Mutations at the predicted interface between a four-helix minibinder and a UBL3-like ubiquitin domain

A phenylalanine set in a loop of the target is the most distinctive feature of this site, because an aromatic side chain there offers a binder a broad greasy surface. Around it lie basic residues, and beside it runs a strand carrying a histidine and a valine. The target was the UBL3-like ubiquitin domain-containing protein from Trebouxiophyceae, and the binder was a 68-residue helical minibinder. All structures and outcomes below were computed by a structure prediction model; none has been tested by experiment.

Target sequence: MGANEVAVRFRHTCGVDSGPYPFPLAASISSLKEKLLAEWPAEGPLAGERPASVAEIKLICSGKFLENNVVLGSLKHVLGEPGSDVVVTMHVVLRPPLPAKAPAAPKAKEPESKSCCCIS
Starting binder sequence: SFMERLLEKEVDKLLREAKGMSPEEQAALVIARLLDRGVKKKRIRRFAYKFSGEAARAFRRLVRRYRQ

In silico complex, binder last:
């Protein structure tokens, strides 16, 4: 609310924006991810893409991925926008999980061959 | 043109900085930068040429999603 806040807009890959939300400059990137996950819409294009945890959320600002422990105040120096009167846009990228459920499709076709082995 | 050369230099720089990242992460960085520059999505798709193998497939998938 006061001068220690910055407005952050999250831009998702599908073109939908979330926010902007106010964050204190003392907020960490992990807290931004927590807010994004907590406010994840229940419907619309993002609903089916909700990540399981913040570990799957990556934020891009000015062409760089942001680590969880980074504090917003430190980013204002890097962004070149020292004032807090500008909305900061961050791109949301979801860490791709393994392409399928289990990587080795291990026993998905558990052979019911017990009944089958006698026939041969 | 001069603008096209600048964009290609930016993409090359991003890819150098993204060395070691996953194919989707590399693609996401490039797409995000081009969107920030106001590059239209159909022109962004042409940058798939900068990638090979899994990265090119990831890039094409991600660009398609940006179109909604």

In the starting model, helix 2 of the binder supplied most of the interface. Its Glu25 and Leu29, with Met21 just before the helix, touched target Phe65. Leu29 also reached target Ile60 and Lys64, Ala28 lay against target Val93, Ala32 met target Ile60 and His91, and Asp36 hydrogen-bonded to target His91. At the other end of the binder, Arg65 formed a salt bridge with target Glu49, and Tyr66 paired backbone to backbone with target Thr13. Each variant below was built on the best design so far, called the template.

1. The first variant combined phenylalanine in place of Ala28, arginine in place of Ala32 and alanine in place of Arg65. The old residues touched target Val93, target Ile60 and His91, and target Glu49, respectively. The variant was predicted to bind the target far worse, and the template was kept. The model settled on no reliable placement, so no new contacts can be read. Bulk at the two alanine sites may have been hard to accommodate, but the lost salt bridge could also have contributed.

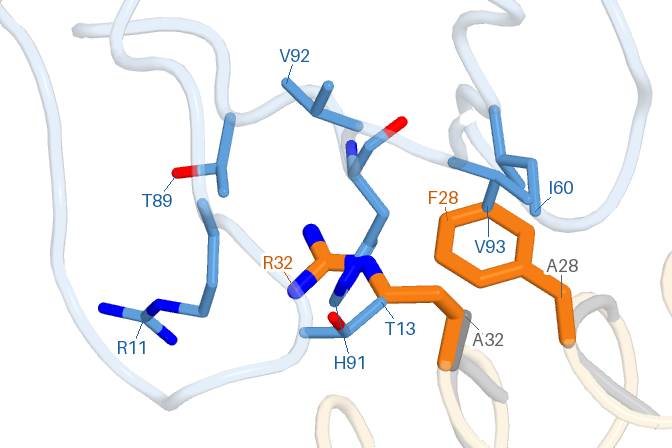
Arginine in place of Ala32 and phenylalanine in place of Ala28, with the variant laid onto the earlier pose, near target Arg11, Thr13, Ile60, Thr89, His91, Val92 and Val93; old side chains are gray, new ones orange and target residues blue. The close-ups each come from a single predicted structure, whose polar contacts are dashed; a bond that most other predictions lack is treated as absent in the text.

2. The next variant carried one mutation, glutamine in place of Ile31 on helix 2. The isoleucine had made no steady contact with the target. Predicted target affinity, compared with the template, was far higher, and the variant became the new template. Gln31 only grazed target Thr13. Elsewhere, Leu62 now lay against Thr13, Tyr66 moved from Thr13 to target Gly15, and Arg67 paired backbone to backbone with target Cys14. A polar side chain probably suits this position beside a threonine better than a greasy one, though so light a contact does not account for the size of the gain.

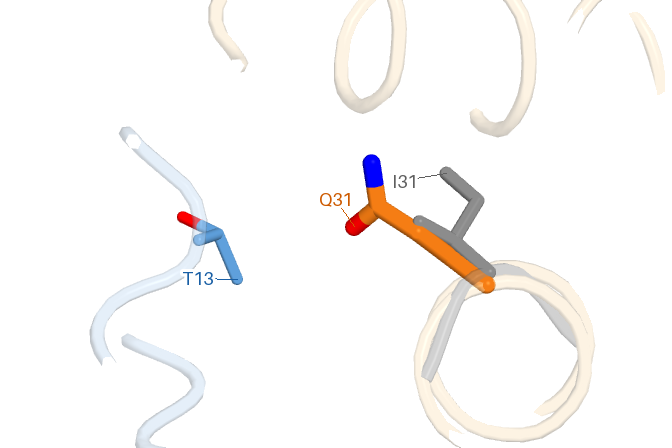
Glutamine in place of Ile31, with target Thr13.

3. This variant placed valine in place of Glu25, the helix 2 residue resting against target Phe65. The predicted affinity was flagged as down, by a large margin, and the template was unchanged. No dependable pose emerged. Valine is uncharged, so a likely cost was the loss of a negative charge near the target's basic Lys58.

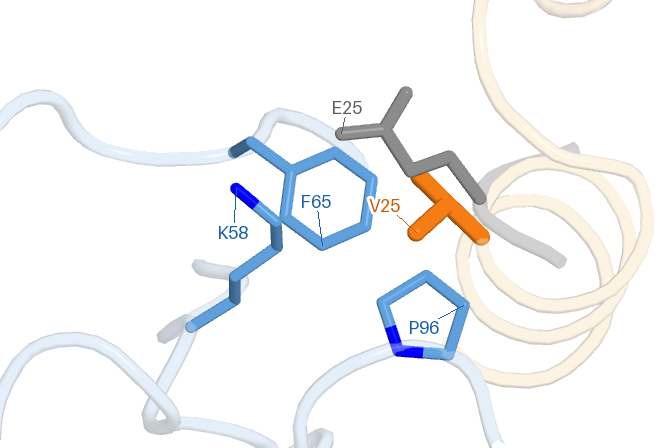
Valine in place of Glu25, with target Lys58, Phe65 and Pro96.

4. Three mutations were combined: serine in place of Met21, valine in place of Ala28 and glutamate in place of Asp36. Met21 had touched target Phe65, Ala28 target Val93, and Asp36 had both contacted and hydrogen-bonded to target His91. The variant was predicted to bind far worse, and the template stayed. Ser21 made no steady contact, while Val28 kept Val93 and added Ile60. Glu36 lost His91 and only brushed target Ser62 and Gly63. The side chain of Arg33 gained a hydrogen bond to the backbone of Ser62, but Leu29 lost Lys64 and Ala32 lost Ile60. The longer acid at 36 may have been poorly matched to the histidine; the three effects cannot be separated.

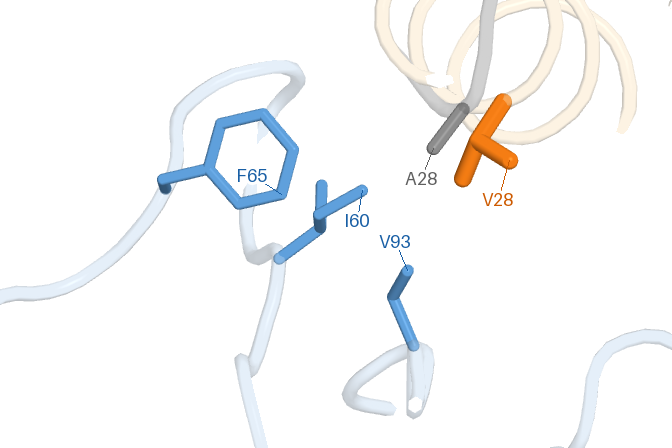
Valine in place of Ala28, with target Ile60, Phe65 and Val93.

5. Asparagine in place of Ala32 was paired with valine in place of Leu35. Ala32 had met target Ile60 and His91, and Leu35, one turn further along helix 2, had also touched His91. Predicted affinity relative to the template was far lower, and the template was retained. The complex could not be placed with confidence. A polar group beside Ile60 and a shorter side chain beside His91 would both be expected to weaken greasy contact, but the pair was not split.

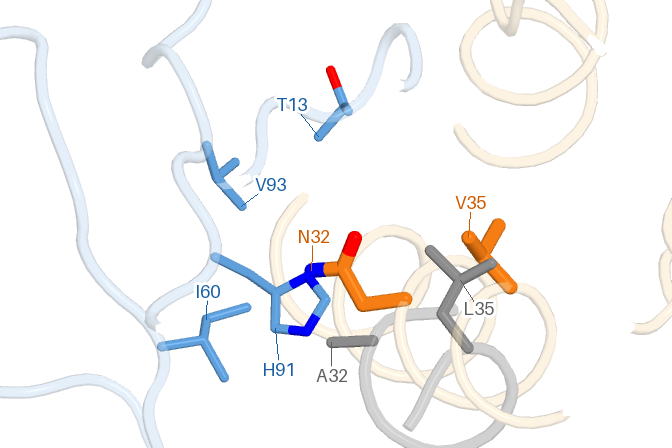
Asparagine in place of Ala32 and valine in place of Leu35, with target Thr13, Ile60, His91 and Val93.

6. Here valine replaced Met21, aspartate replaced Glu25 and glutamate replaced Leu29. All three old residues had touched target Phe65, and Leu29 had also covered Ile60 and Lys64. The affinity flag was again a prediction: down, and strongly so. The template did not change, and the new contacts remained unresolved. One plausible factor was the charge introduced at position 29, where a greasy leucine had faced Ile60 and Phe65.

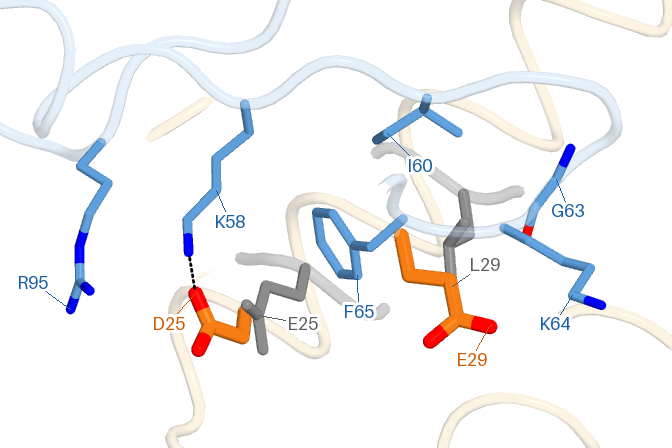
Glutamate in place of Leu29 and aspartate in place of Glu25, with target Lys58, Ile60, Gly63, Lys64, Phe65 and Arg95.

7. A single mutation put aspartate in place of Leu62 on helix 4, where the leucine had lain against target Thr13. The variant was predicted to bind the target far worse, so the template was kept. The pose was too uncertain to show what Asp62 touched. Replacing a greasy side chain with a charged one probably cost the contact with Thr13.

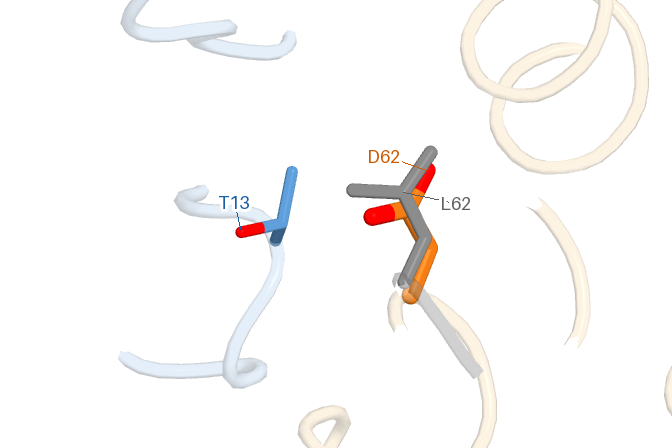
Aspartate in place of Leu62, with target Thr13.

8. This variant joined tryptophan in place of Ala28, leucine in place of Ala32 and glycine in place of Leu62. The original residues had contacted target Val93, target Ile60 and His91, and target Thr13. Predicted affinity for the target was far below that of the template, which was retained. The binding arrangement was left unsettled. Added bulk on helix 2 may have crowded the strand, although the glycine also removed a whole side chain from helix 4.

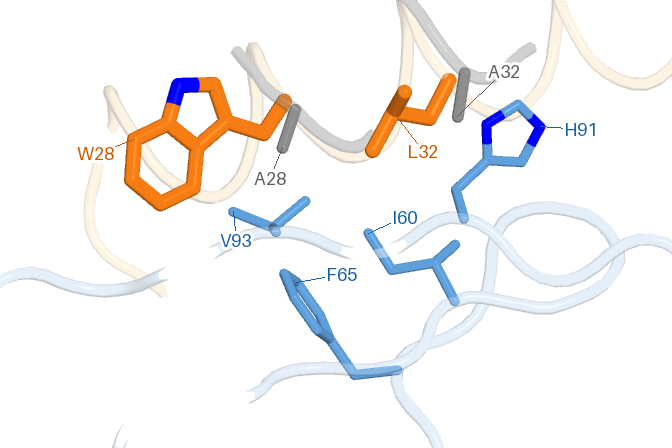
Leucine in place of Ala32 and tryptophan in place of Ala28, with target Ile60, Phe65, His91 and Val93.

9. Arginine was introduced in place of Tyr66, near the end of the binder, where the tyrosine had rested against target Gly15. The predicted affinity was flagged as far down, and the template was not replaced. Arg66 touched target Cys14 instead of Gly15. The likely loss was the tyrosine's aromatic ring, which a flexible charged chain does not replace.

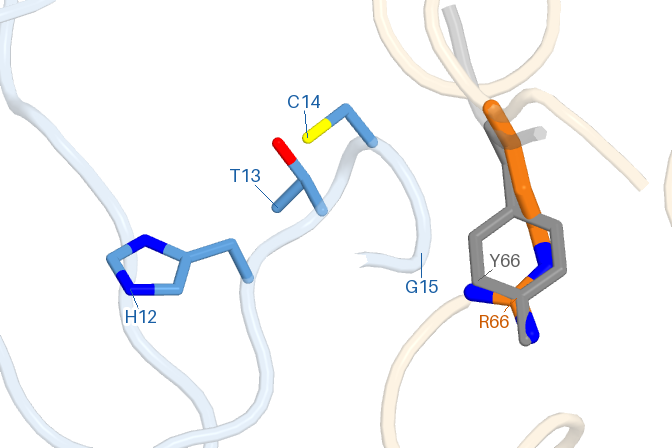
Arginine in place of Tyr66, with target His12, Thr13, Cys14 and Gly15.

10. Leucine in place of Gln31, arginine in place of Lys42 and proline in place of Arg67 were made together. Gln31 had grazed target Thr13, Lys42 had made no steady contact, and Arg67 had paired backbone to backbone with target Cys14. The variant was predicted to bind worse, though not by the widest of margins, and the template was kept. Neither Leu31 nor Arg42 made a steady contact. Pro67 touched target Gly15, but the backbone bond was gone. Proline's lack of a backbone N–H and its rigidity may have contributed, as may the loss of the polar glutamine.

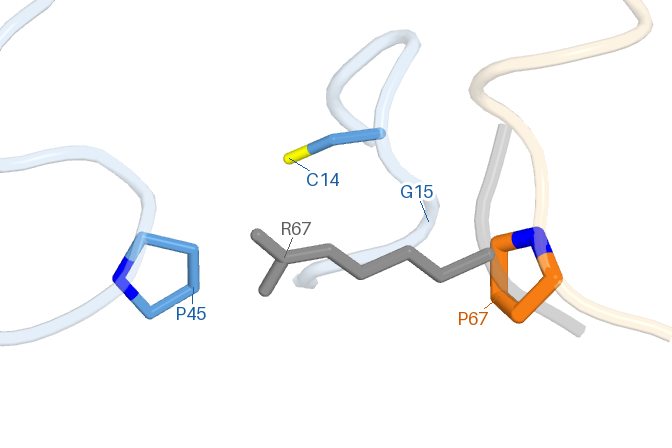
Proline in place of Arg67, with target Cys14, Gly15 and Pro45.

11. Phenylalanine in place of Glu25 came with glutamine in place of Arg33. Glu25 had touched target Phe65, and Arg33 had only skimmed target Ser62 and Gly63. Predicted affinity relative to the template was lower, so the template remained. The binder shifted on the target. Phe25 covered target Lys58, Val93, Leu94 and Arg95, the side chain of Gln33 hydrogen-bonded to the backbone of Gly63, and that of Asp36 did so to the backbones of Ser62 and Gly63. Meanwhile Met21 lost Phe65, Leu29 lost Lys64 and Ala32 lost Ile60. Removing the acid from a basic neighborhood may explain part of the decline, since several contacts were actually gained.

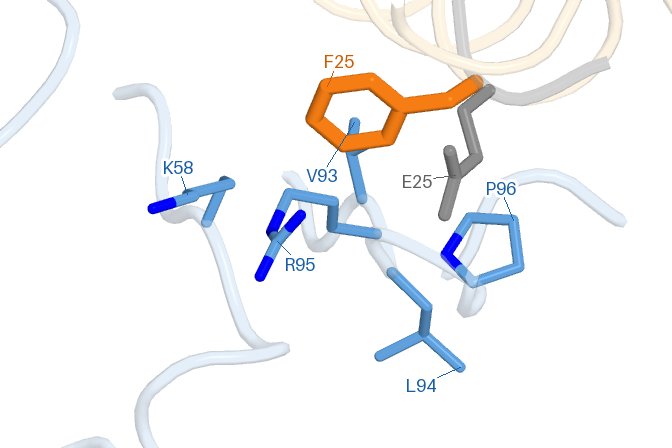
Phenylalanine in place of Glu25, with the old binder laid onto the new pose and target Lys58, Val93, Leu94, Arg95 and Pro96 drawn.

12. This variant tested isoleucine alone in place of Ala32, which had met target Ile60 and His91. The predicted affinity was flagged as down, again by a large margin, and the template was retained. The model gave no trustworthy pose. Because both residues are greasy, the larger size of isoleucine is the likelier problem.

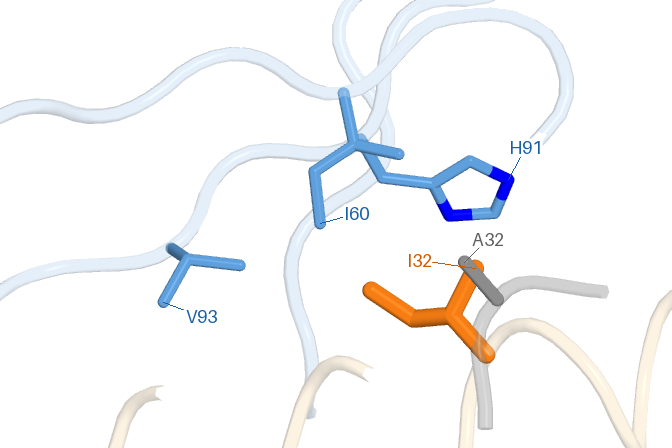
Isoleucine in place of Ala32, with target Ile60, His91 and Val93.

13. Glutamate in place of Met21 was combined with proline in place of both Tyr66 and Arg67. The old residues had contributed contacts with target Phe65 and Gly15 and a backbone bond to target Cys14. The variant was predicted to bind far worse, and the template was unchanged. None of the three new residues held a steady contact. The adjacent prolines, which remove an aromatic ring and stiffen the chain, offer a reasonable explanation, but the glutamate was not tested apart from them.

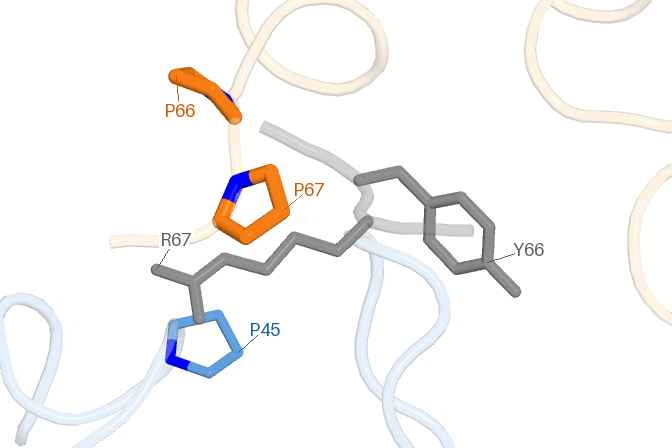
Proline in place of Arg67 and Tyr66, with the old binder laid onto the new pose and target Pro45 drawn.

14. Leucine in place of Glu25, methionine in place of Ala32 and phenylalanine in place of Tyr66 formed the next variant. The originals had touched target Phe65, target Ile60 and His91, and target Gly15. Predicted target affinity was far lower than the template's, and the template stayed. Contacts could not be assigned with confidence. The phenylalanine kept an aromatic ring, so the lost acid at 25 or the added bulk at 32 may have mattered more.

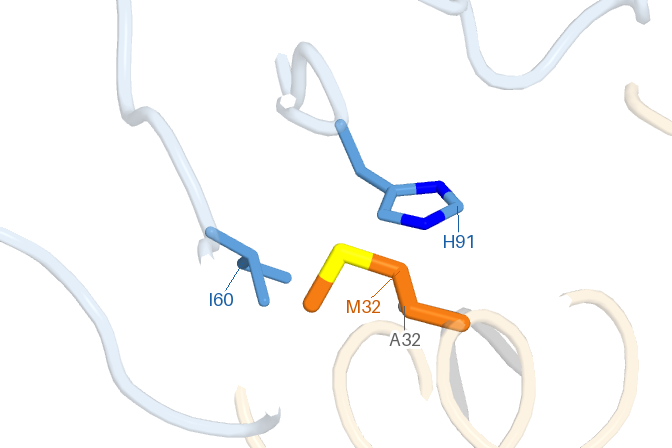
Methionine in place of Ala32, with the variant laid onto the earlier pose and target Ile60 and His91 drawn.

15. Aspartate replaced Gly20, a loop residue with no steady contact with the target. The predicted affinity flag was essentially flat, and the template was kept. Asp20 made no steady contact either, which is consistent with a position outside the interface.

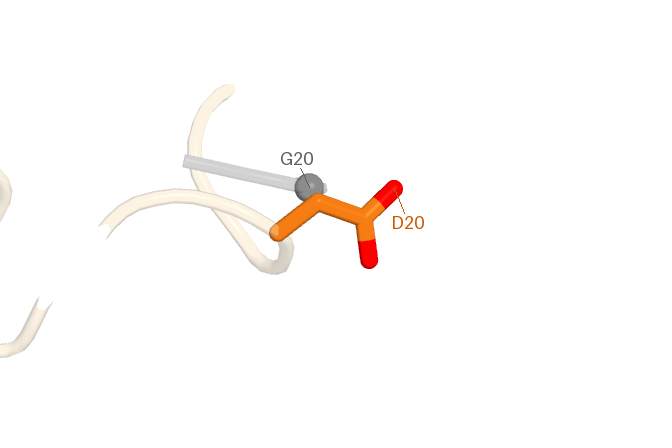
Aspartate in place of Gly20, with no target residue close enough to be drawn.

16. Aspartate in place of Glu25, proline in place of Ala32 and tyrosine in place of Arg67 were combined. Before mutation, these positions had touched target Phe65, touched target Ile60 and His91, and bonded through the backbone to target Cys14. The variant was predicted to bind the target far worse, leaving the template in place. No firm pose was obtained. Proline tends to disrupt a helix and may have disturbed helix 2, but its share cannot be isolated.

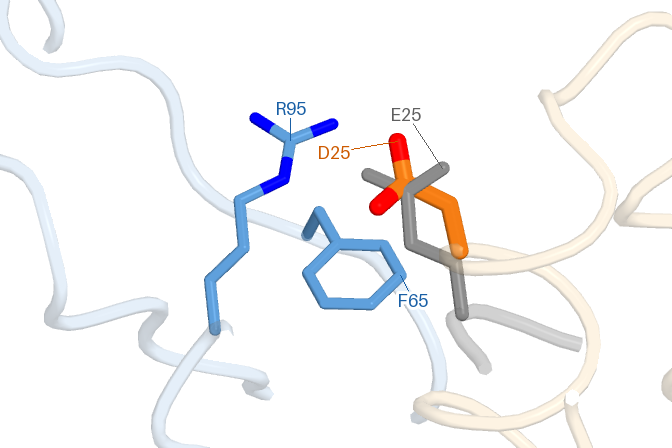
Aspartate in place of Glu25, with target Phe65 and Arg95.

17. Alanine in place of Met21 was paired with lysine in place of Glu24. Met21 had touched target Phe65, whereas Glu24 had made no steady contact. Predicted affinity was higher than the template's, and the variant became the new template. Ala21 gave up the contact with Phe65, while the side chain of Lys24 hydrogen-bonded to the backbone of target Leu94. Leu14 on helix 1 also came to rest against target Gly63. The new lysine bond is a plausible source of the gain, though the two mutations were not separated.

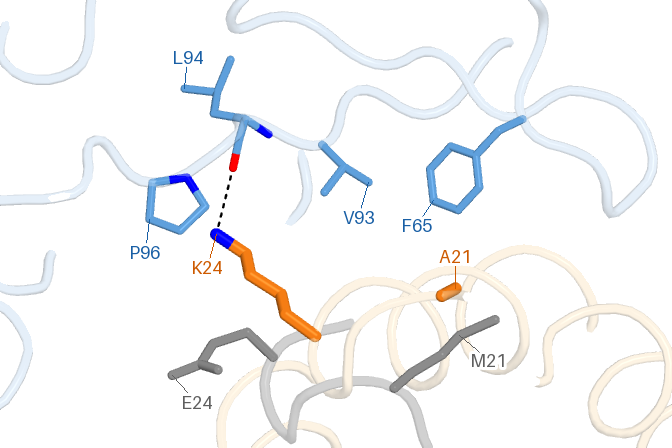
Lysine in place of Glu24 and alanine in place of Met21, with target Phe65, Val93, Leu94 and Pro96.

18. Phenylalanine in place of Leu62, leucine in place of Tyr66 and proline in place of Arg67 changed the end of the binder. The old residues had met target Thr13, target Gly15 and, through the backbone, target Cys14. The predicted affinity was flagged as far down, and the template was retained. Phe62 still touched Thr13, Leu66 made only faint contact with Thr13, Cys14 and Gly15, and Pro67 touched Gly15 without the backbone bond. Arg65 contacted Cys14 and formed a salt bridge with target Glu49. Losing the aromatic ring at 66 probably hurt, but the three changes came together.

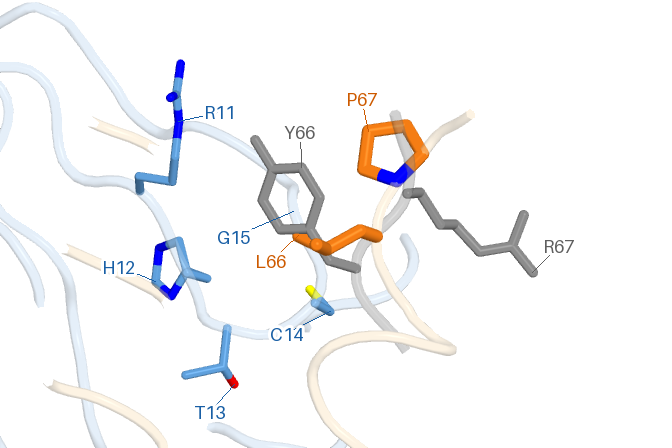
Leucine in place of Tyr66 and proline in place of Arg67, with target Arg11, His12, Thr13, Cys14 and Gly15.

19. Arginine in place of Lys9 and Lys19 was combined with alanine in place of Leu14. Only Leu14 had a steady contact, with target Gly63. The variant was predicted to bind better than the template and replaced it. None of the three new residues touched the target steadily. Instead, the side chain of Arg33 contacted Gly63 and hydrogen-bonded to its backbone, although its positive charge lay near that of target Lys64. The smaller alanine may have made room for this, but the contacts do not settle the cause.

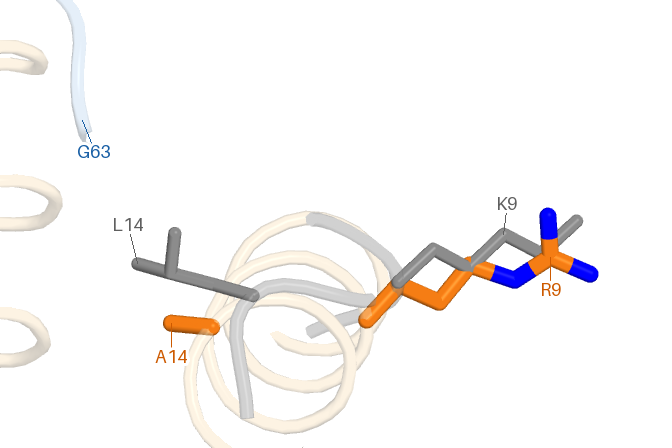
Alanine in place of Leu14 and arginine in place of Lys9, with target Gly63.

This last variant was the best design overall, and its predicted affinity was far higher than that of the starting binder. The model placed its interface with confidence.

Final binder sequence: SFMERLLEREVDKALREARGASPKEQAALVQARLLDRGVKKKRIRRFAYKFSGEAARAFRRLVRRYRQ

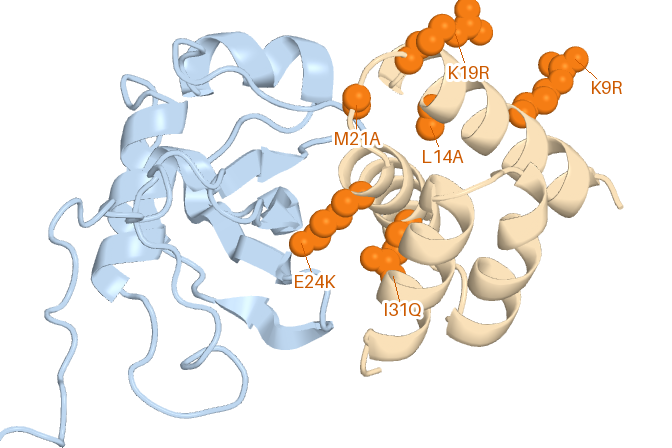
The whole final complex, with the target pale blue, the binder pale orange and the side chains that differ from the start shown as orange spheres.

The predictions favored a binder that laid helix 2 along target Ile60, Phe65, His91 and Val93. Position 25 favored glutamate, which in the final model touched Phe65 and formed salt bridges with Lys58 and Arg95. Valine alone was far worse there, and aspartate, leucine and phenylalanine appeared only in combinations that also fell. Position 32 favored alanine: isoleucine alone was far worse, and every other replacement came in a losing combination. Alanine at 28, leucine at 29 and 35, and aspartate at 36 were also retained, but their replacements were never tested alone.

At the other end, the predictions favored a greasy leucine at 62 against Thr13 and a tyrosine at 66 against Gly15; aspartate and arginine, respectively, were far worse as single mutations. Proline at 67 is best avoided, with some doubt, since it appeared only in losing combinations and the backbone bond to Cys14 was lost each time.

Glutamine at 31 was the clearest single improvement. Lysine at 24, reaching the backbone of Leu94, is promising but was tested only with alanine at 21. That pairing also suggests that contact between residue 21 and Phe65 was dispensable. In short, the predictions favored small or greasy side chains against the strands, an acid facing the basic residues and an aromatic ring by Gly15, and they disfavored bulk at 32 and charge at 62.